# A nanobody against a Geothrix monooxygenase family protein

The target was an antibiotic biosynthesis monooxygenase family protein from Geothrix.

Target sequence: MSDVFLDPSREPGLYFLHDCFVVPEADRAAFTDRMEQNLAFIRTLPGFRGHLVLEQRDGASTFNLVTLAAWASREAYGDAGRQVRTHYQRLGFDLPAALKRWGVEMVRGTYQARRPQDFPAV

Starting nanobody, numbered sequentially along its chain: DVQLVESGGGVVQPGGSLRLSCVASGYSIRYHSNGWYRQAPGKEREKVAHIQLTSNTNYADSAKGRFTISRDESKNTVYLQMNSLRPEDTAAYYCRATDFFGDDSYWGQGTLVTVSS

Folding the sequences together gives this model.
């Protein structure tokens, strides 16, 4: 089992996928179930380093659920993306249609740690 | 295989409007985020507007209130409506698509916008 314990100072190539969601109450169970299945898949992929699923507790953010997945490198992230595409095809899962049906808003970004002097990005 | 073709550029007077179109082929825009970028002579290419997979948008400060990005999945097309054009908007405008899976991205050939009196 991958640890969620991440230390960018010790792993300078870490590459992060950060998704922010607005998940409506009516379809939250369906969204969450699919999300958990997808996370179980990505744990099997080379270069996976961990993930967090964070639910909003308070504050002004419009996003009620946020995820962060960590990959050993940008290359590992790219390779994983191709595998996830193939996986969704095998399942017959149409992500854009599902997000629209559930009314889910999603903002995706990719990131690296901000300490380039100690562990510069390659 | 994947192609993005921009159109709708031209010469307009200050205060005018243009609508740029970016027609995609070889893939469905449903699985991409899309953006418009521009490059003025002697300057670096800069983001103008971006639309996420679920239609959330963001704009450069210079475009806010004047430009609107949108897309029509049935026509596999992304648009940039440009209003209240200024001479500093003169640039080549490029469409960009970024694959949701793994960040592969693609660029169009560009369409020229010239704003002058």
């Amino acid at each position: 089992m991958s640890d969620v314990f991440l230390d960018p100072s010790r792993e300078p190539g870490l590459y992060f996928l950060h998704d922010c969601f607005v998940v409506p109450e009516a379809d939250r169970a369906a969204f969450t179930d699919r999300m958990e299945q997808n996370l179980a898949f990505i744990r099997t992929l080379p270069g996976f380093r961990g993930h967090l699923v964070l639910e909003q507790r308070d504050g002004a953010s419009t996003f009620n659920l946020v995820t962060l997945a960590a990959w050993a490198s940008r290359e590992a992230y790219g390779d994983a993306g191709r595998q996830v595409r193939t996986h969704y095809q095998r399942l017959g899962f149409d992500l854009p249609a599902a997000l629209k049906r559930w009314g889910v808003e999603m903002v995706r970004g990719t990131y690296q740690a901000r300490r380039p002097q100690d562990f510069p990005a390659v | 295989d994947v192609q993005l073709v921009e159109s709708g550029g031209g010469v307009v007077q200050p205060g005018g409007s243009l609508r740029l179109s970016c027609v995609a082929s070889g893939y469905s825009i449903r699985y991409h985020s899309n953006g418009w970028y521009r490059q003025a002579p002697g300057k670096e290419r800069e983001k103008v507007a971006h639309i996420q997979l679920t239609s959330n948008t963001n704009y450069a400060d210079s475009a806010k209130g004047r430009f609107t990005i949108s897309r029509d999945e049935s026509k596999n097309t992304v648009y940039l409506q440009m209003n209240s054009l200024r001479p500093e908007d003169t640039a080549a405008y490029y469409c960009r698509a970024t694959d949701f899976f793994g960040d592969d991205s693609y660029w169009g050939q560009g369409t020229l916008v010239t704003v002058s009196s």

All structures were computed, and each effect came from comparing predicted interfaces rather than from measurement.

## CDR2 and CDR3 against the strand and helices

With T54→P in CDR2, the binder was predicted to underperform the baseline, which was the starting design. T54 had rested against target L99 and E105 and hydrogen-bonded to the backbone of M106. Proline only grazed L99, V104 and M106. It has neither a hydroxyl nor an amide hydrogen to offer a strand, which probably explained the loss.

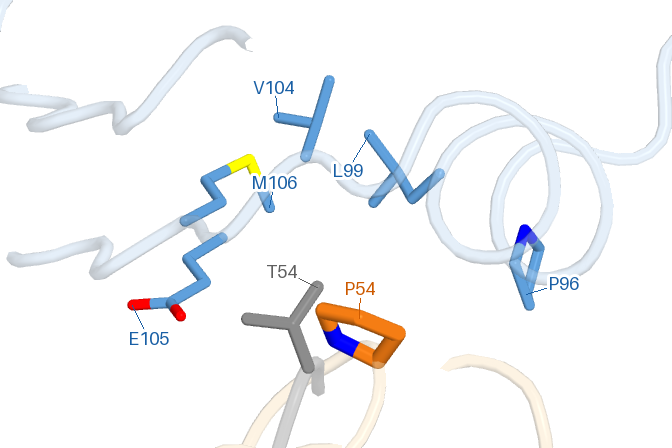
T54→P beside target L99, E105 and M106, with the old side chain in gray, the new one in orange and target residues in blue. These views use one predicted model apiece and draw its polar contacts as dashes; a bond that most other predictions lack is treated as absent in the text.

Were the binder to take on D99→R in CDR3, the expected result would be a loss of binding. D99 had formed a salt bridge with target R85, and arginine put a positive charge beside that residue instead. The repulsion apparently outweighed new backbone hydrogen bonds from binder F101 and G102 to target R85 and Y77.

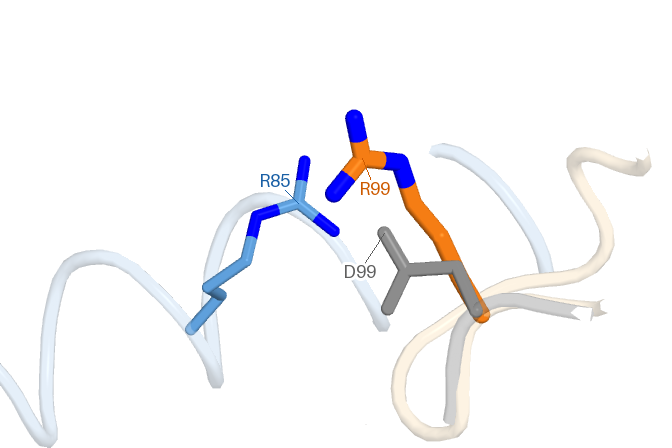
D99→R beside target R85.

F100→D, next along CDR3, was predicted to be a severe setback. F100 had lain against target L95, M106 and R108, with its backbone hydrogen-bonded to R108. With aspartate, no reliable bound arrangement emerged. A short, charged side chain was presumably a poor replacement for a ring beside leucine and methionine.

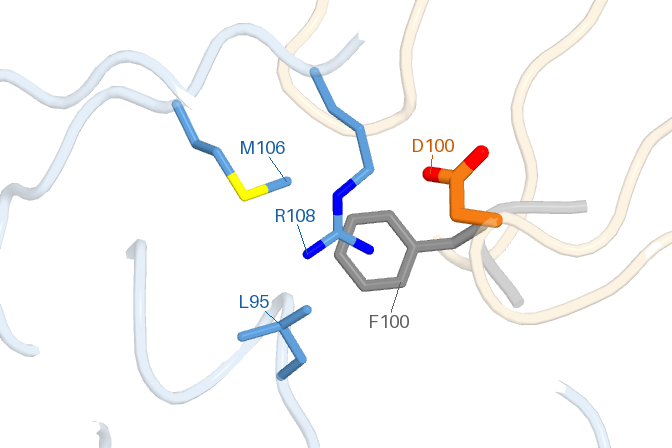
F100→D with target L95, M106 and R108.

## The D94–P96 patch and the contacts around it

The Y31→V variant, in CDR1, showed reduced predicted binding. Y31 had hydrogen-bonded to target D94 and leaned on P96, whereas valine made no lasting contact. The loop seemed to shift: binder I29 moved against D94 and P96, while binder R30 lost its salt bridge to D94 and approached the like charge of target R85.

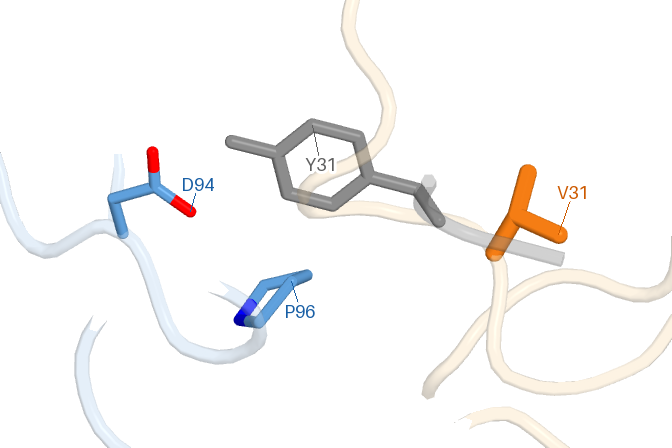
Y31→V near target D94 and P96.

With Y31→F in place, the modelled binder appeared to match the baseline. Phenylalanine gave up the hydrogen bond to target D94 but stayed against P96. The hydroxyl therefore seemed dispensable, and aromatic rings commonly sit well against proline. As with every tie, the baseline was retained.

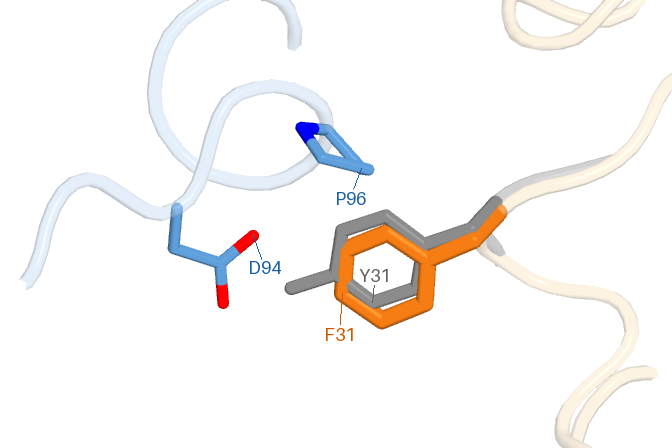
Y31→F near target D94 and P96.

Were the binder to take on D99→E, no real change in binding would be expected. Glutamate preserved the salt bridge with target R85, and binder F101 gained contact with target L95. Set beside the arginine result, this suggested that charge mattered more here than exact length.

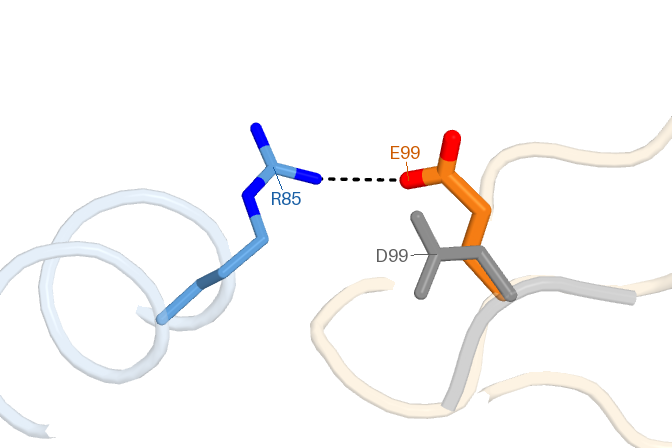
D99→E beside target R85.

R30→Y in CDR1 was predicted to be a wash. Arginine had formed a salt bridge with target D94 and touched P96. Tyrosine lay against both and hydrogen-bonded to D94 and the backbone of A97, while binder Y31 lost its own bond to D94. A positive charge did not appear necessary at this position.

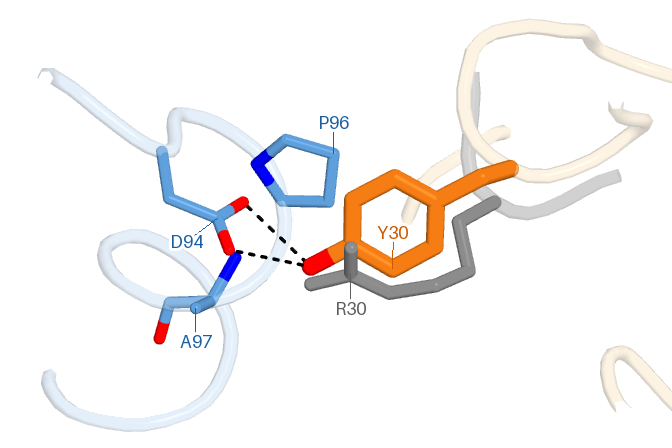
R30→Y with target D94, P96 and A97.

The N56→Y variant, in CDR2, showed essentially unchanged predicted binding. Like asparagine, tyrosine rested on target V107, and binder T54 added contact with M106. The larger side chain found no new partner, so its extra surface seemed to go unused.

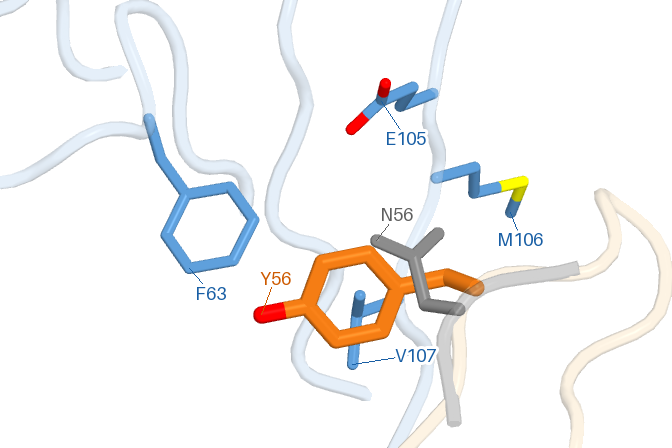
N56→Y near target E105, M106 and V107.

With Y31→Q in place, the binder was computed to fall short of the baseline. Glutamine did not reproduce the hydrogen bond to target D94 and only brushed P96. Since phenylalanine had been tolerated and valine had not, a ring against P96 seemed to be what this baseline needed.

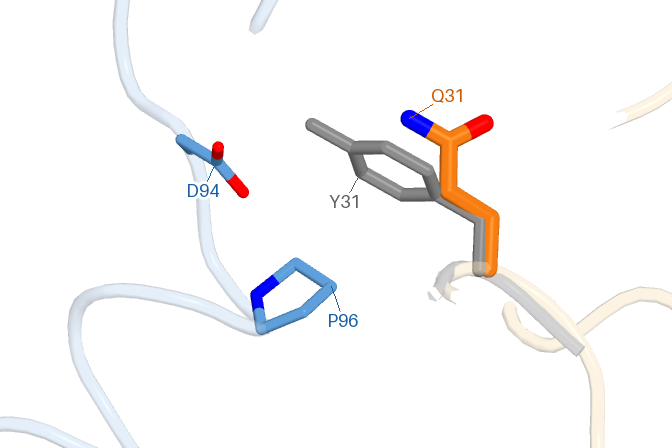
Y31→Q near target D94 and P96.

## The helical face and the rim of the site

Were the binder to take on F101→M in CDR3, weaker binding would be expected. F101 had nestled against target G81, V84, R85 and Y88, along one face of a helix. Methionine kept G81 but left the others for Y77, to which its backbone hydrogen-bonded, and binder F100 lost contact with target M106. A flexible chain probably covered this surface less well than a flat ring.

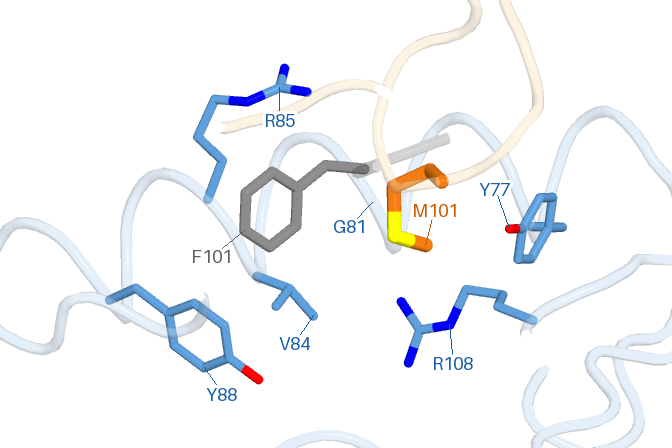
F101→M with target Y77, G81, V84, R85 and Y88.

N56→V was predicted to make little difference. Valine kept the contact with target V107 and added E105, while binder T54 again reached M106. With asparagine, tyrosine and valine all comparable, the position appeared permissive.

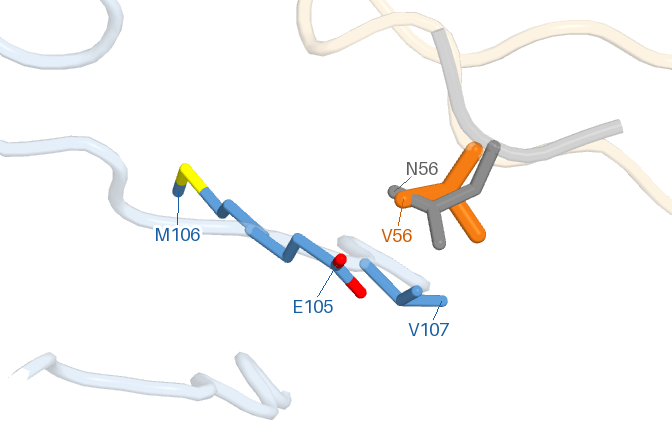
N56→V with target E105, M106 and V107.

The R30→L variant showed about the same computed binding as the baseline. Leucine gave up the salt bridge to target D94 and made only glancing contact with P96. That bridge evidently added little, perhaps because exposed ion pairs compete with water.

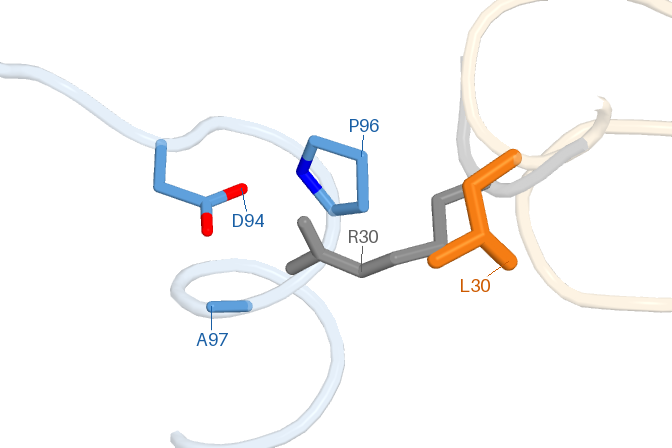
R30→L near target D94, P96 and A97.

## The tip of CDR3

With D103→G in place, the binder was predicted to outbind the baseline, and the substitution was carried forward. D103 had rested against target Y77, which glycine scarcely reached. Binder Y31 also lost its hydrogen bond to target D94, and binder N56 its contact with target V107. The contacts did not explain the gain; glycine may have eased the turn of the loop or removed a poorly placed charge.

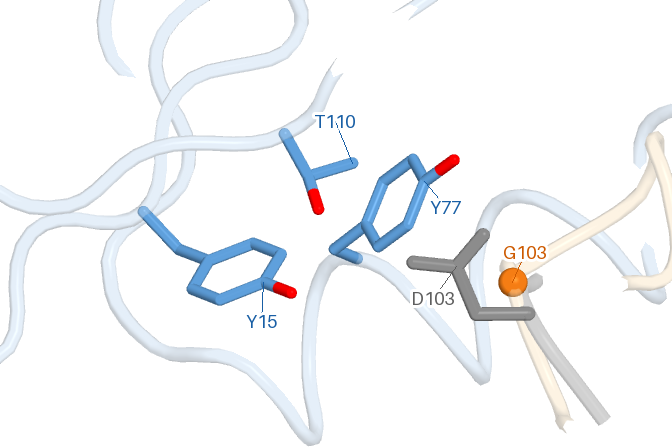
D103→G near target Y15, Y77 and T110.

Were this new baseline to take on F101→W, the expected result would be a loss of binding. Tryptophan kept the contacts with target G81, V84, R85 and Y88 and added L95, so no missing contact accounted for the decline. Taken with methionine, the result suggested a site suited to the size and shape of phenylalanine.

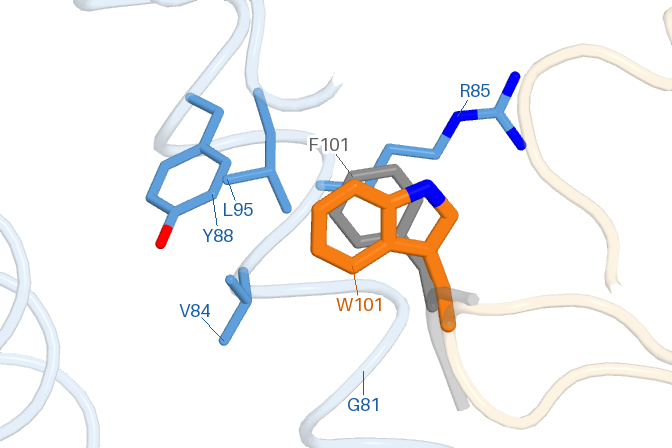
F101→W with target G81, V84, R85, Y88 and L95.

F100→H was predicted to be an improvement, and it joined D103→G in the baseline. Histidine preserved the contacts with target L95, M106 and R108 and the backbone hydrogen bond to R108, while adding a further hydrogen bond to that arginine. Binder L53 gained contact with target M106, and binder F101 with target L95. Unlike aspartate, histidine offered polarity while keeping a flat ring, which plausibly suited a site that was partly greasy and partly charged.

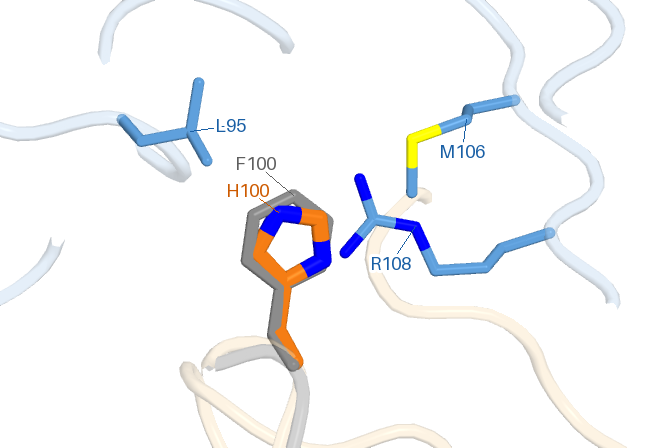
F100→H with target L95, M106 and R108.

The G102→D variant showed unchanged predicted binding and was not kept. Glycine had only skimmed target Y77, G78 and G81. Aspartate lay against G78, formed salt bridges with R82 and R85 and made a backbone hydrogen bond to R74, which also paired with binder D104. The cost of stripping water from these charges, or of losing glycine's flexibility, may have cancelled the new interactions.

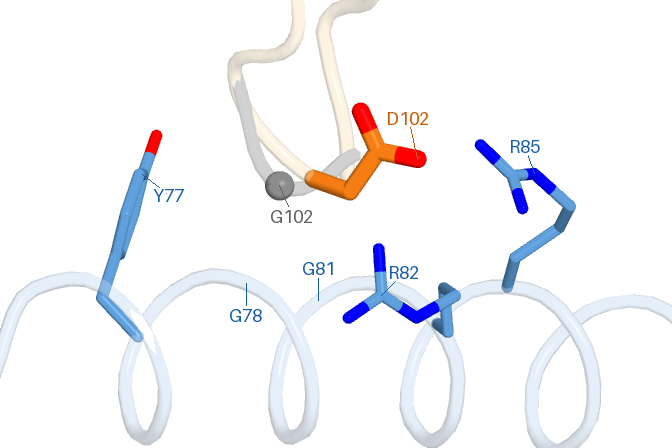
G102→D with target Y77, G78, G81, R82 and R85.

## CDR2 at V107 and CDR1 at P96

With Q52→E in CDR2, the modelled binder appeared to outbind the baseline, and this substitution was also carried forward. Glutamate rested on target V107 just as glutamine had, and binder T54 gained contact with target V104. No new salt bridge appeared, so the cause was uncertain. Longer-range attraction to the arginine-rich site was one possibility.

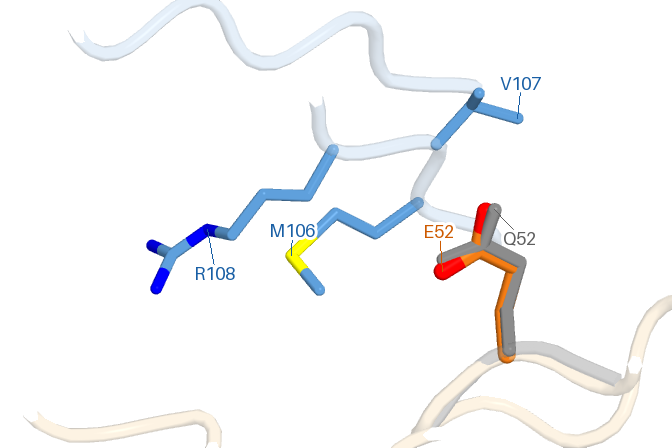
Q52→E near target M106, V107 and R108.

Were this updated baseline to take on Y31→F, binding would again be expected to stay level. Y31 by now touched target P96 without bonding to D94, and phenylalanine did the same, although binder R30 slipped off P96. The hydroxyl once more seemed unnecessary.

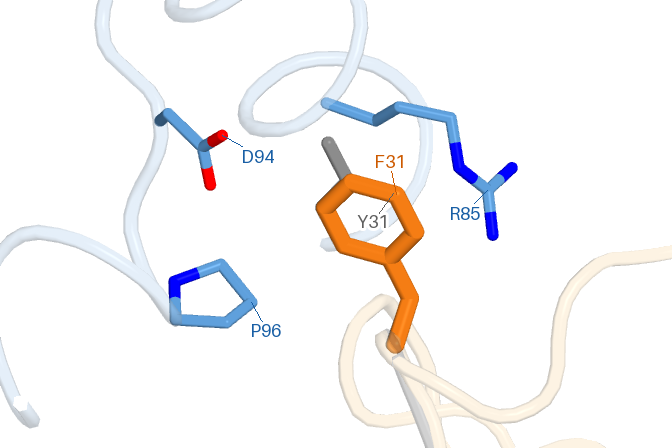
Y31→F near target R85, D94 and P96.

Y31→T was predicted to be a wash. Threonine only grazed target P96, and binder R30 again lost contact with that proline. Valine and glutamine had both been costly in the starting design, so the improved CDR2 and CDR3 may have reduced the reliance on this ring. Threonine was not tried earlier, however, and the difference could have lain in the residue itself.

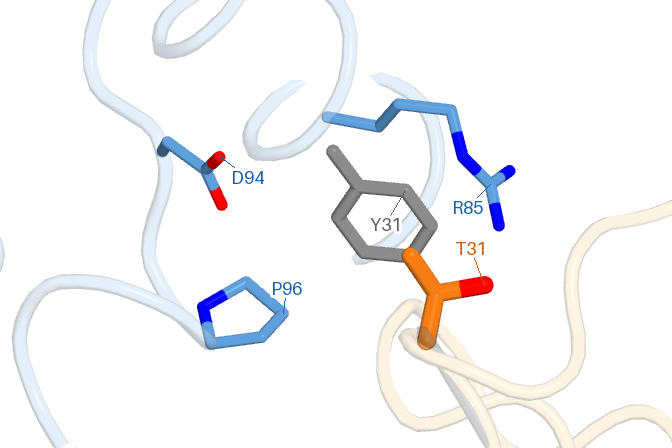
Y31→T near target R85, D94 and P96.

## The assembled interface

The best design combined D103→G, F100→H and Q52→E. It was predicted to bind far better than the starting nanobody, with a confidently modelled interface.

Final sequence: DVQLVESGGGVVQPGGSLRLSCVASGYSIRYHSNGWYRQAPGKEREKVAHIELTSNTNYADSAKGRFTISRDESKNTVYLQMNSLRPEDTAAYYCRATDHFGGDSYWGQGTLVTVSS

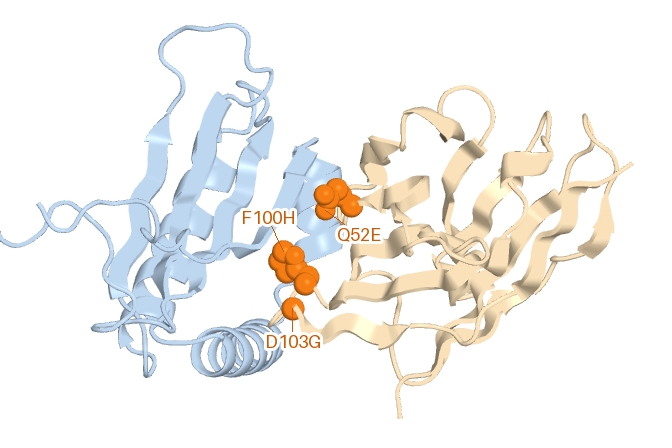
The final complex, with the target in pale blue, the binder in pale orange and the side chains that differ from the start as orange spheres.

The predictions favored a binder anchored by CDR3. Position 100 wanted a ring against target L95 and M106, with a backbone hydrogen bond to R108. Histidine did best there, although its additional hydrogen bond was absent from the final model. Position 101 preferred phenylalanine against the helical face from G81 to Y88, position 99 an acid facing R85, and position 103 glycine over aspartate. Binder D104 paired with target R82 in the final model but was never varied.

In CDR2, the predictions favored glutamate at 52, beside target V107, and threonine at 54, bonded to the backbone of M106. An aromatic ring at 31 was the safest partner for target P96, though threonine sufficed late on. Positions 30 and 56 tolerated varied side chains, and added salt bridges from 102 brought no predicted benefit.

The choices to avoid were aspartate at 100 above all, then a positive charge at 99, proline at 54, methionine or tryptophan at 101 and, at least in the starting design, valine or glutamine at 31.